# Editing a nanobody against a DUF5615 protein

The target, a DUF5615 domain-containing protein from a Flavobacteriales bacterium: MKFLIDENLSDKLAAHLDADHPGTQHVKHLRLAAQPDAQLWELARQDGFVILTQDDDFVELSALHGAPPKVVHLAMGNHTTPEWLGIIRANAPAIASFAADPDARLLVLR

The starting binder, a 125-residue nanobody: QVQLVESGGGVVQPGRSLRLSCAASGSVSSIDIMGWYRQAPGKQRELVASINLISGRTNYADSVKGRFTISRDNSKNTMYLQMNSLKPEDTAVYYCYAIKLIELFRDGDDGGFYWGQGTQVTVSS

Predicted starting complex, target first:
């Protein structure tokens, strides 16, 4: 699986995650920074991304449209890039199980 | 269980205003997000506005920014959508929704997502 990482998270996080998840992208590197969430949603659907986000808008889009794309929502306070990387790696088994589940659409990490 | 009841829809001329209400009942203390989506005939469902009930953060679709305002009255468990400067393209059925953030959402599982019955808004030109 590959992540699409929204603008609220560092592109350095995307670079580190790309090592574990080849094809992972940050929205600024796709010239989608400051674009409406609906455009990011459609790109993620078409290109097979899992959205990694702190933004409630993607939770709402998941509720409205279902998967694809799948969404991993970070429902916790702000963290540094190393802290986020640690959180994602600590949850890697849950994220992998989520990604492989054909009926799963939204995973909320708190 | 959360039940959502919309009201306030109607037929109005362009440039006029409407105020939609969404009354929530049942297990309302665990709701994290409330909002509105709309669907016009032949179109996909569109998110309109939302509010995070914990942080107070609001979000709006670009098509309604500056014209629509979402708000809440915590004493009544009621959310409102003030719709000003209405245009014919705002014509749609408007649906209230509520979200309880649970850890995992799966297709065919209604846990965490709640939908109202919808209220018609028609802006005739």
């Amino acid at each position: 699986m590959k992540f699409l990482i929204d603008e609220n998270l560092s592109d350095k996080l995307a670079a580190h995650l790309d090592a574990d998840h080849p094809g992972t992208q940050h929205v600024k590197h796709l010239r989608l920074a400051a674009q409406p969430d609906a455009q990011l949603w459609e790109l993620a659907r078409q290109d097979g991304f899992v959205i990694l986000t702190q933004d409630d808008d993607f939770v709402e889009l998941s509720a409205l449209h279902g998967a694809p794309p799948k969404v991993v929502h970070l429902a916790m306070g702000n963290h540094t890039t190393p802290e986020w990387l640690g959180i994602i790696r600590a949850n890697a088994p849950a994220i992998a199980s989520f990604a492989a589940d054909p009926d799963a659409r939204l995973l909320v990490l708190r | 269980q959360v039940q959502l009841v919309e009201s306030g829809g109607g037929v109005v001329q362009p440039g006029r205003s409407l105020r939609l209400s969404c009354a929530a009942s049942g297990s309302v203390s665990s709701i994290d997000i409330m909002g509105w989506y709309r669907q016009a005939p032949g179109k996909q469902r569109e998110l309109v506005a939302s509010i995070n009930l914990i942080s107070g953060r609001t979000n709006y679709a670009d098509s309604v920014k500056g014209r629509f305002t979402i708000s809440r009255d915590n004493s009544k468990n009621t959310m409102y959508l003030q719709m000003n400067s209405l245009k014919p393209e705002d014509t749609a059925v408007y649906y209230c929704y509520a979200i309880k953030l649970i850890e995992l959402f799966r297709d065919g599982d209604d846990g965490g997502f709640y939908w109202g019955q919808g209220t018609q808004v028609t802006v005739s030109s």

The site has two parts. On the target's helical surface, acidic D56, D57 and E60 lie beside nonpolar V59, L61, A63 and L64, facing the nanobody's framework and its binding loops, CDR1, CDR2 and CDR3. Nearby, the long CDR3 pairs backbone to backbone with the target strand from R105 to V108, which is flanked by the charged loop residues D101, D103 and R110.

Positions are numbered sequentially along each chain, not by an antibody scheme. All structures here are computed, and each replacement's effect is inferred from the predicted interface rather than measured. Every variant is built on the best design so far and compared with it.

## L to S at position 101

Q: What happens when the binder's CDR3 takes L to S at position 101?

A: Predicted binding is much weaker. L101 packs against the target's V59, and its backbone hydrogen-bonds to the target's R110. With serine, the model cannot place the binder reliably. Serine keeps the backbone atoms, so the loss of nonpolar bulk is a likely cause.

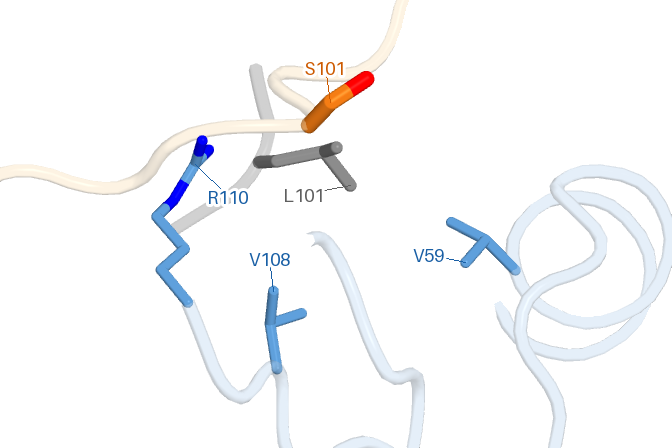
L to S at binder position 101 near target V59, V108 and R110, with the old side chain gray, the new one orange and target residues blue. These views use one predicted model apiece and draw its polar contacts as dashes; some don't hold up in repeat predictions, and the text doesn't count them.

## D to H at position 32 and L to F at position 101

Q: How does D to H at position 32 fare together with L to F at position 101?

A: The pair is predicted to be strongly deleterious. In CDR1, D32 forms a salt bridge with the target's R110, and histidine lacks the necessary negative charge. Phenylalanine stays nonpolar but may fit poorly where leucine meets the target's V59. No trustworthy complex emerges, and either replacement could be responsible.

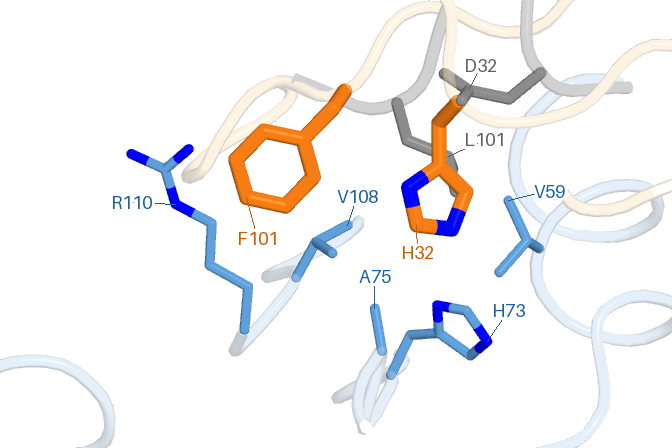
D to H at binder position 32 and L to F at 101, with target V59, H73, A75, V108 and R110.

## N to I at position 59

Q: What does N to I at position 59, in CDR2, do?

A: It greatly weakens predicted binding. The binder's N59 rests against the target's D57 and hydrogen-bonds to it. Isoleucine's side chain cannot make that bond and would put a greasy group beside a carboxylate, which may be why the docking becomes uncertain.

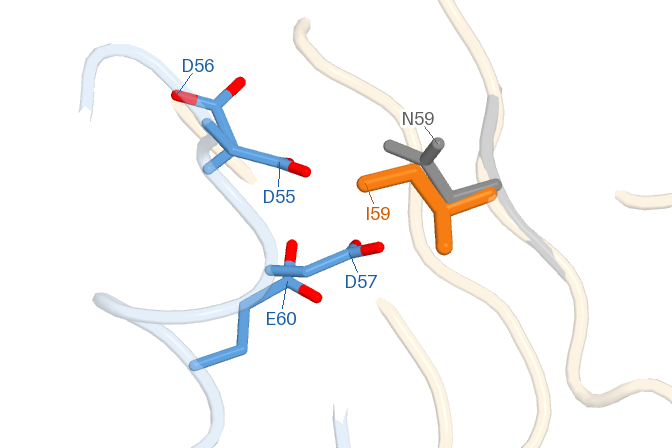
N to I at binder position 59, with target D55, D56, D57 and E60.

## D to N at position 32

Q: What is the effect of D to N at position 32?

A: This replacement is predicted to be highly deleterious, leaving no dependable binding geometry. Asparagine has nearly the shape of aspartate but is neutral, so it cannot form the salt bridge with the target's R110. The charge itself appears to matter.

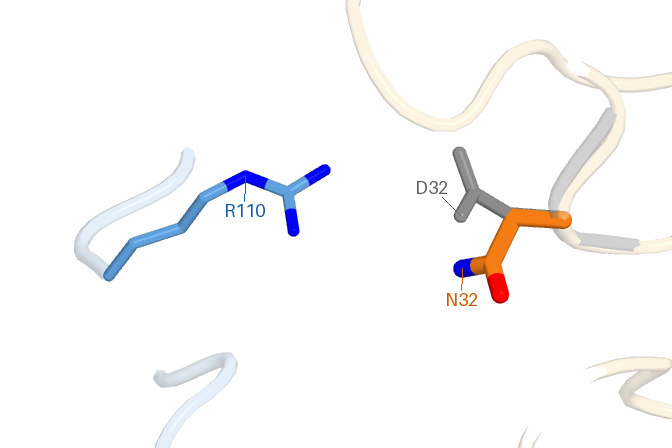
D to N at binder position 32, with target R110.

## D to E at position 107

Q: How does the design respond to D to E at position 107, in CDR3?

A: Predicted binding is stronger, and this variant becomes the best design so far. The binder's D107 only pairs its backbone with that of the target's D103. E107 keeps that hydrogen bond, packs against target D103 and R105, forms a salt bridge with that arginine and hydrogen-bonds to the backbone of target A67. The extra methylene seems to bring the same charge within reach of new partners.

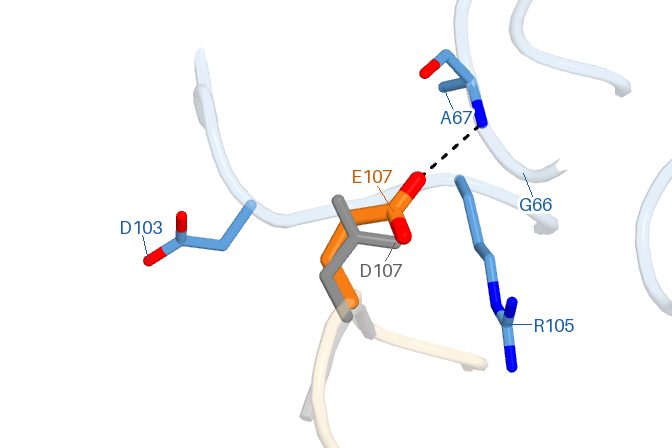
D to E at binder position 107, with target G66, A67, D103 and R105.

## F to W at position 105

Q: What follows from F to W at position 105?

A: Predicted binding falls sharply. The binder's F105 hydrogen-bonds through its backbone to the backbone of target R105 and L106, while its ring lies against target L106 and V108. The tryptophan variant has no convincing placement. Its larger ring may not fit while the backbones stay paired.

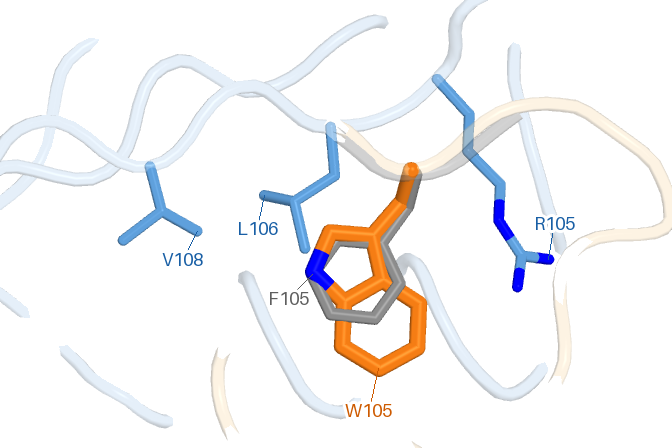
F to W at binder position 105, with target R105, L106 and V108.

## S to D at position 50

Q: What does S to D at position 50, in CDR2, bring?

A: It is predicted to be very deleterious. The binder's S50 hydrogen-bonds to the target's E60. Aspartate replaces that small hydroxyl with a larger, negatively charged group facing another acid. Crowding, repulsion or the lost bond could each explain why no clear binding mode remains.

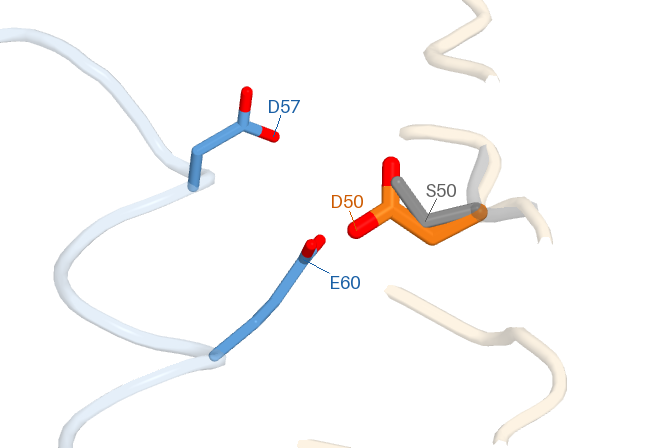
S to D at binder position 50, with target D57 and E60.

## F to G at position 105

Q: How does F to G at position 105 turn out?

A: Predicted binding is far weaker, and the complex is poorly defined. Glycine removes the ring that covers the target's L106 and V108 and makes the pairing backbone more flexible. Together with the tryptophan result, this suggests a need for nonpolar bulk close to phenylalanine's size.

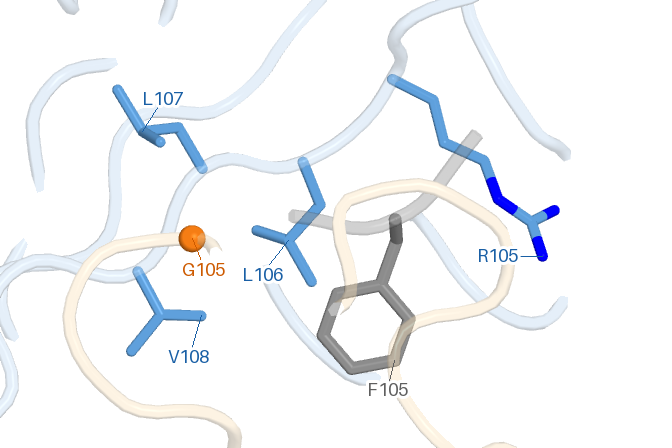
F to G at binder position 105, with target R105, L106, L107 and V108.

## S to F at position 50

Q: And S to F at position 50?

A: This replacement is also predicted to be severely deleterious, with no reliable docking. Phenylalanine cannot supply serine's hydrogen bond to the target's E60 and needs far more room. Since it is uncharged, repulsion cannot be the whole story at this position.

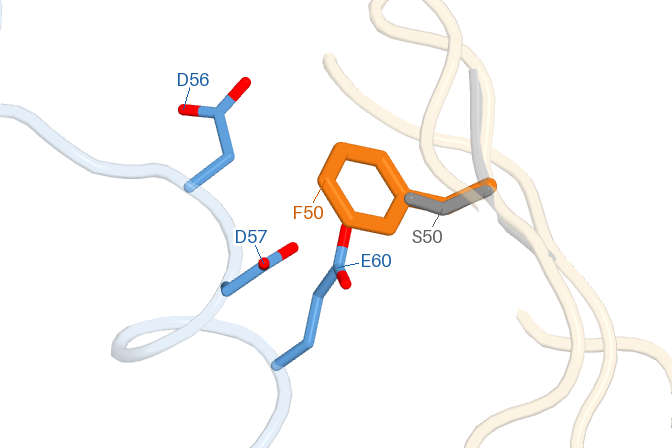
S to F at binder position 50, with target D56, D57 and E60.

## S to N at position 50

Q: What about S to N at position 50?

A: Once more, predicted binding is much weaker and the binder's position is uncertain. Asparagine could in principle donate a hydrogen bond to the target's E60, so polarity alone seems insufficient. Aspartate, phenylalanine and asparagine are all larger than serine, which points to a tight space suited to a short hydroxyl.

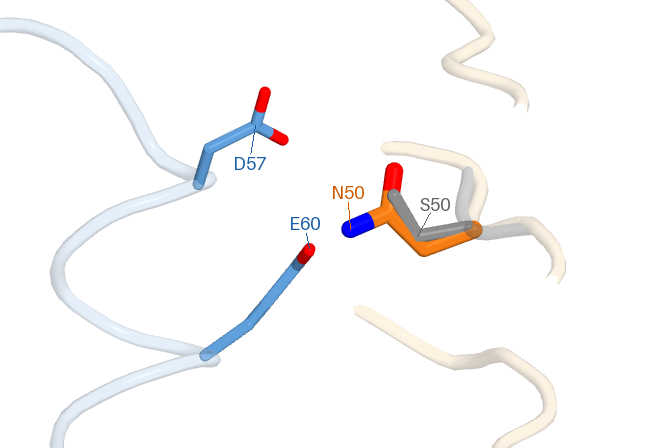
S to N at binder position 50, with target D57 and E60.

## Y to G at position 97 and L to Q at position 101

Q: What comes of combining Y to G at position 97 with L to Q at position 101?

A: The combination is predicted to be strongly deleterious. The binder's Y97 packs against the target's E60 and hydrogen-bonds to it, and glycine has no side chain for either job. Glutamine makes position 101, whose backbone bonds to the target's R110, polar. The model settles on no credible complex, and the two effects cannot be separated.

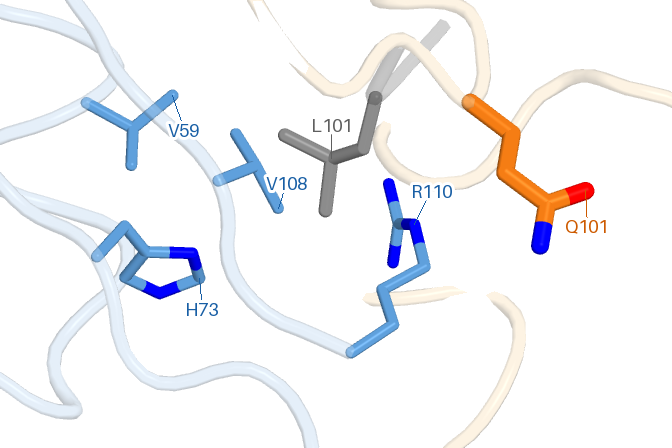
L to Q at binder position 101, with target V59, H73, V108 and R110.

## S to D at position 50 and F to M at position 113

Q: How does S to D at position 50 behave alongside F to M at position 113?

A: Predicted binding drops steeply, with no well-defined arrangement. Besides losing serine's bond to the target's E60, the binder trades the ring that rests on target A63 and R105 for a flexible chain. Aspartate at position 50 is already very damaging alone, so this says little about methionine.

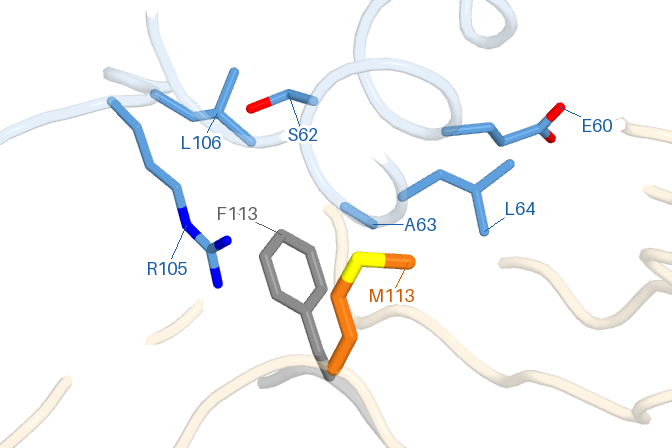
F to M at binder position 113, with target E60, S62, A63, L64, R105 and L106.

## Y to R at position 97

Q: What is the result of Y to R at position 97?

A: It is predicted to be neutral, so tyrosine stays. Arginine swaps tyrosine's hydrogen bond and packing with the target's E60 for a salt bridge. Elsewhere, binder Y37 gains a hydrogen bond to target E60, and binder L101 and F105 gain packing against target V108 and R105, respectively. However, binder I33 no longer packs on target E60, while binder Y37 loses its packing and R45 its hydrogen bond at target L64. Gains and losses apparently cancel.

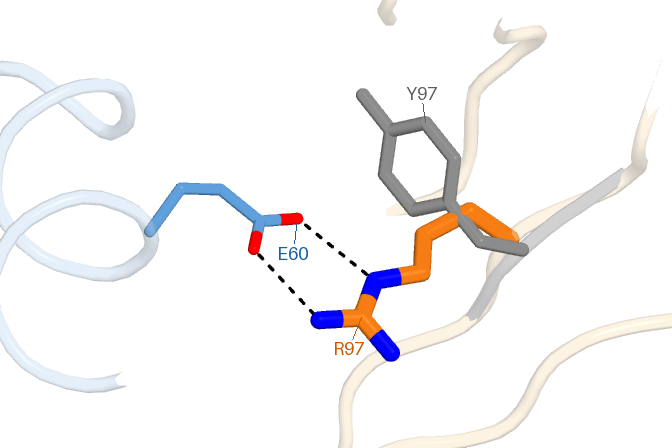
Y to R at binder position 97, with target E60.

## I to L at position 102

Q: What does I to L at position 102 do to the design?

A: Predicted binding is weaker, so isoleucine is kept. Both residues only graze the target's V108, and the contacts do not explain the difference. Isoleucine's branching near the backbone might help CDR3 hold an extended shape.

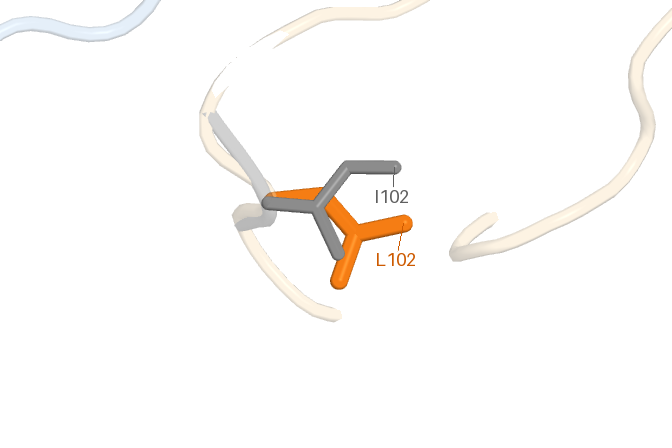
I to L at binder position 102.

## D to E at position 32

Q: Where does D to E at position 32 lead?

A: The replacement is predicted to be beneficial and joins E107 in the best design so far. Both acids form a salt bridge with the target's R110, so no new contact accounts for the gain. Glutamate keeps the charge that asparagine lacks, and its length may allow a more comfortable geometry.

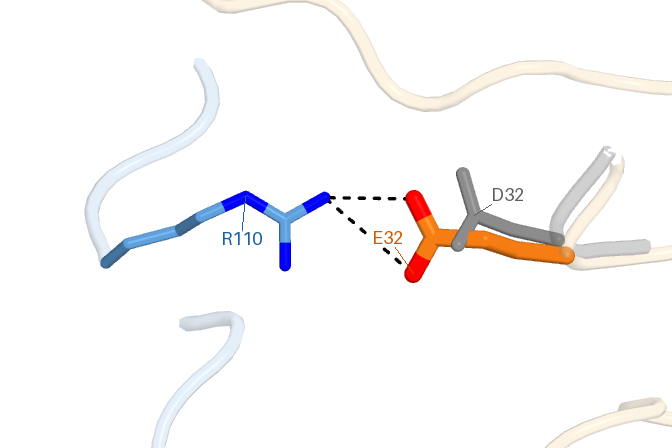
D to E at binder position 32, with target R110.

## E to P at position 103 and R to Y at position 106

Q: What happens with E to P at position 103 plus R to Y at position 106?

A: Predicted binding strengthens, and both replacements are carried forward. The binder's P103 retains glutamate's backbone hydrogen bond with the target's V108 and may stiffen the loop. Binder R106 packs against target D103 and forms salt bridges with it and target D101. Y106 gives up those bridges, but packs against target D103 and A104 and hydrogen-bonds through its backbone to target R105.

Nearby, binder L104 now touches target L107, and binder E107 packs against target G66 and A67. CDR3 seems to sit more snugly, though neither replacement can be credited alone.

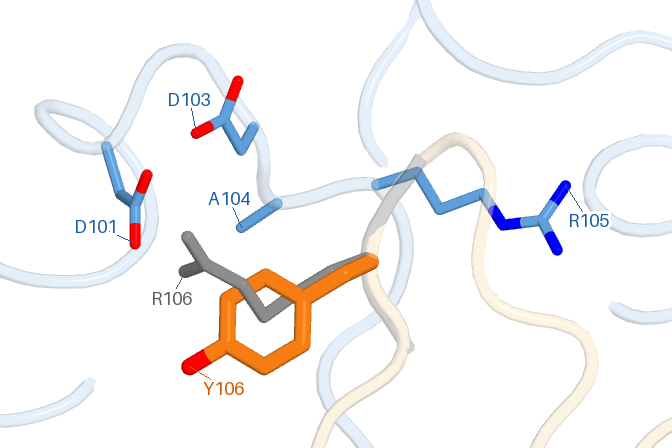
R to Y at binder position 106, with target D101, D103, A104 and R105.

## G to Q at position 108

Q: How does G to Q at position 108, in CDR3, play out?

A: It is predicted to be highly deleterious, and the model loses confidence in the binder's placement. The binder's G108 has no lasting contact with the target, so contacts offer no explanation. Glycine can adopt backbone angles that other residues resist, and the loop may need those to turn.

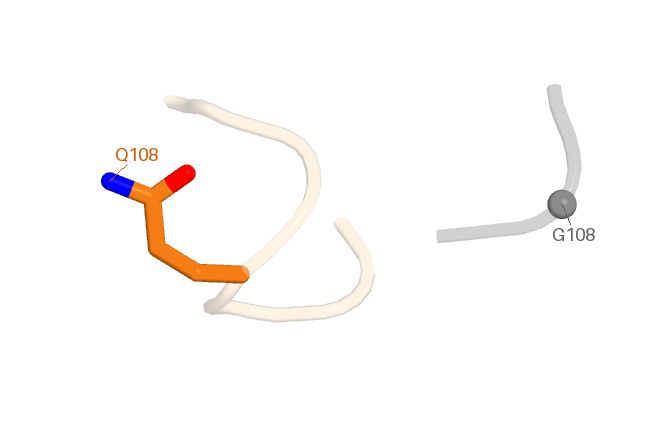
G to Q at binder position 108.

## V to I at position 28

Q: What is the effect of V to I at position 28, in CDR1?

A: Predicted binding is essentially unchanged, and valine remains. Neither residue touches the target consistently, so the extra carbon probably has little to act on.

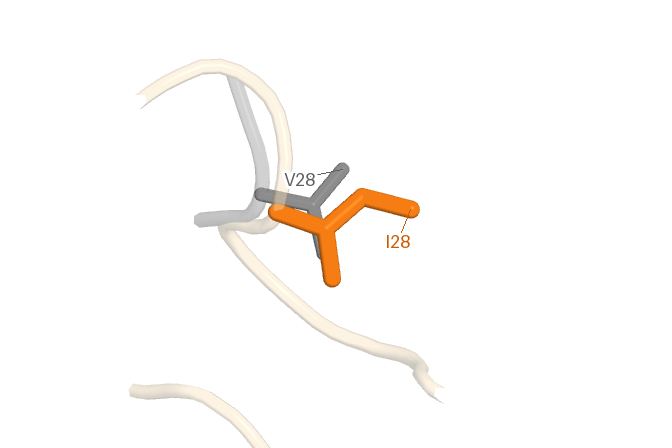
V to I at binder position 28.

## The overall best design

The best design carries D to E at positions 32 and 107, E to P at position 103 and R to Y at position 106. Its predicted binding is much stronger than the starting binder's, although the modelled interface is only moderately confident.

Its sequence is: QVQLVESGGGVVQPGRSLRLSCAASGSVSSIEIMGWYRQAPGKQRELVASINLISGRTNYADSVKGRFTISRDNSKNTMYLQMNSLKPEDTAVYYCYAIKLIPLFYEGDDGGFYWGQGTQVTVSS

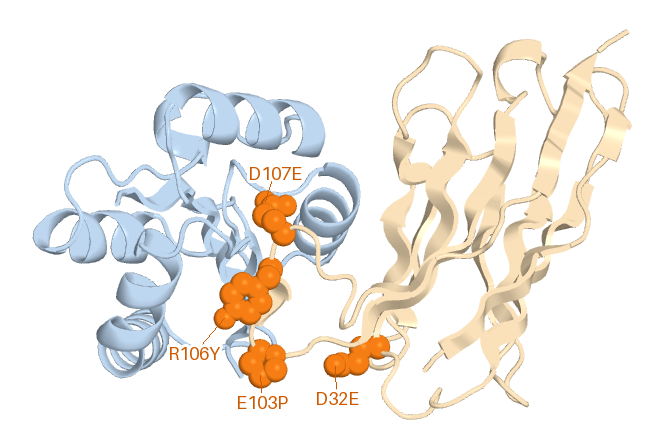
The final complex, with the target pale blue, the binder pale orange and side chains that differ from the start as orange spheres.

## What this target wants from a binder

At the target's acidic helical surface, the predictions favor hydrogen-bond donors of the right size: binder S50 and Y97 for target E60, and binder N59 for target D57. Arginine does about as well at position 97. The binder's I33, Y37, L47, I99, F113 and W115 supply the surrounding packing, though none is tested alone.

Along the target's strand, the predictions favor a CDR3 that pairs through its backbone, with leucine at position 101, phenylalanine at 105, and P103 and Y106 as a pair. Glutamates at binder positions 32 and 107 suit the target's R110 and R105, respectively, better than aspartates do.

The predictions argue against removing the binder's charge at position 32, enlarging S50, making position 59 nonpolar, putting a small polar residue at 101 or greatly resizing F105. They also favor keeping I102 and G108, which may shape the loop despite having little or no contact with the target.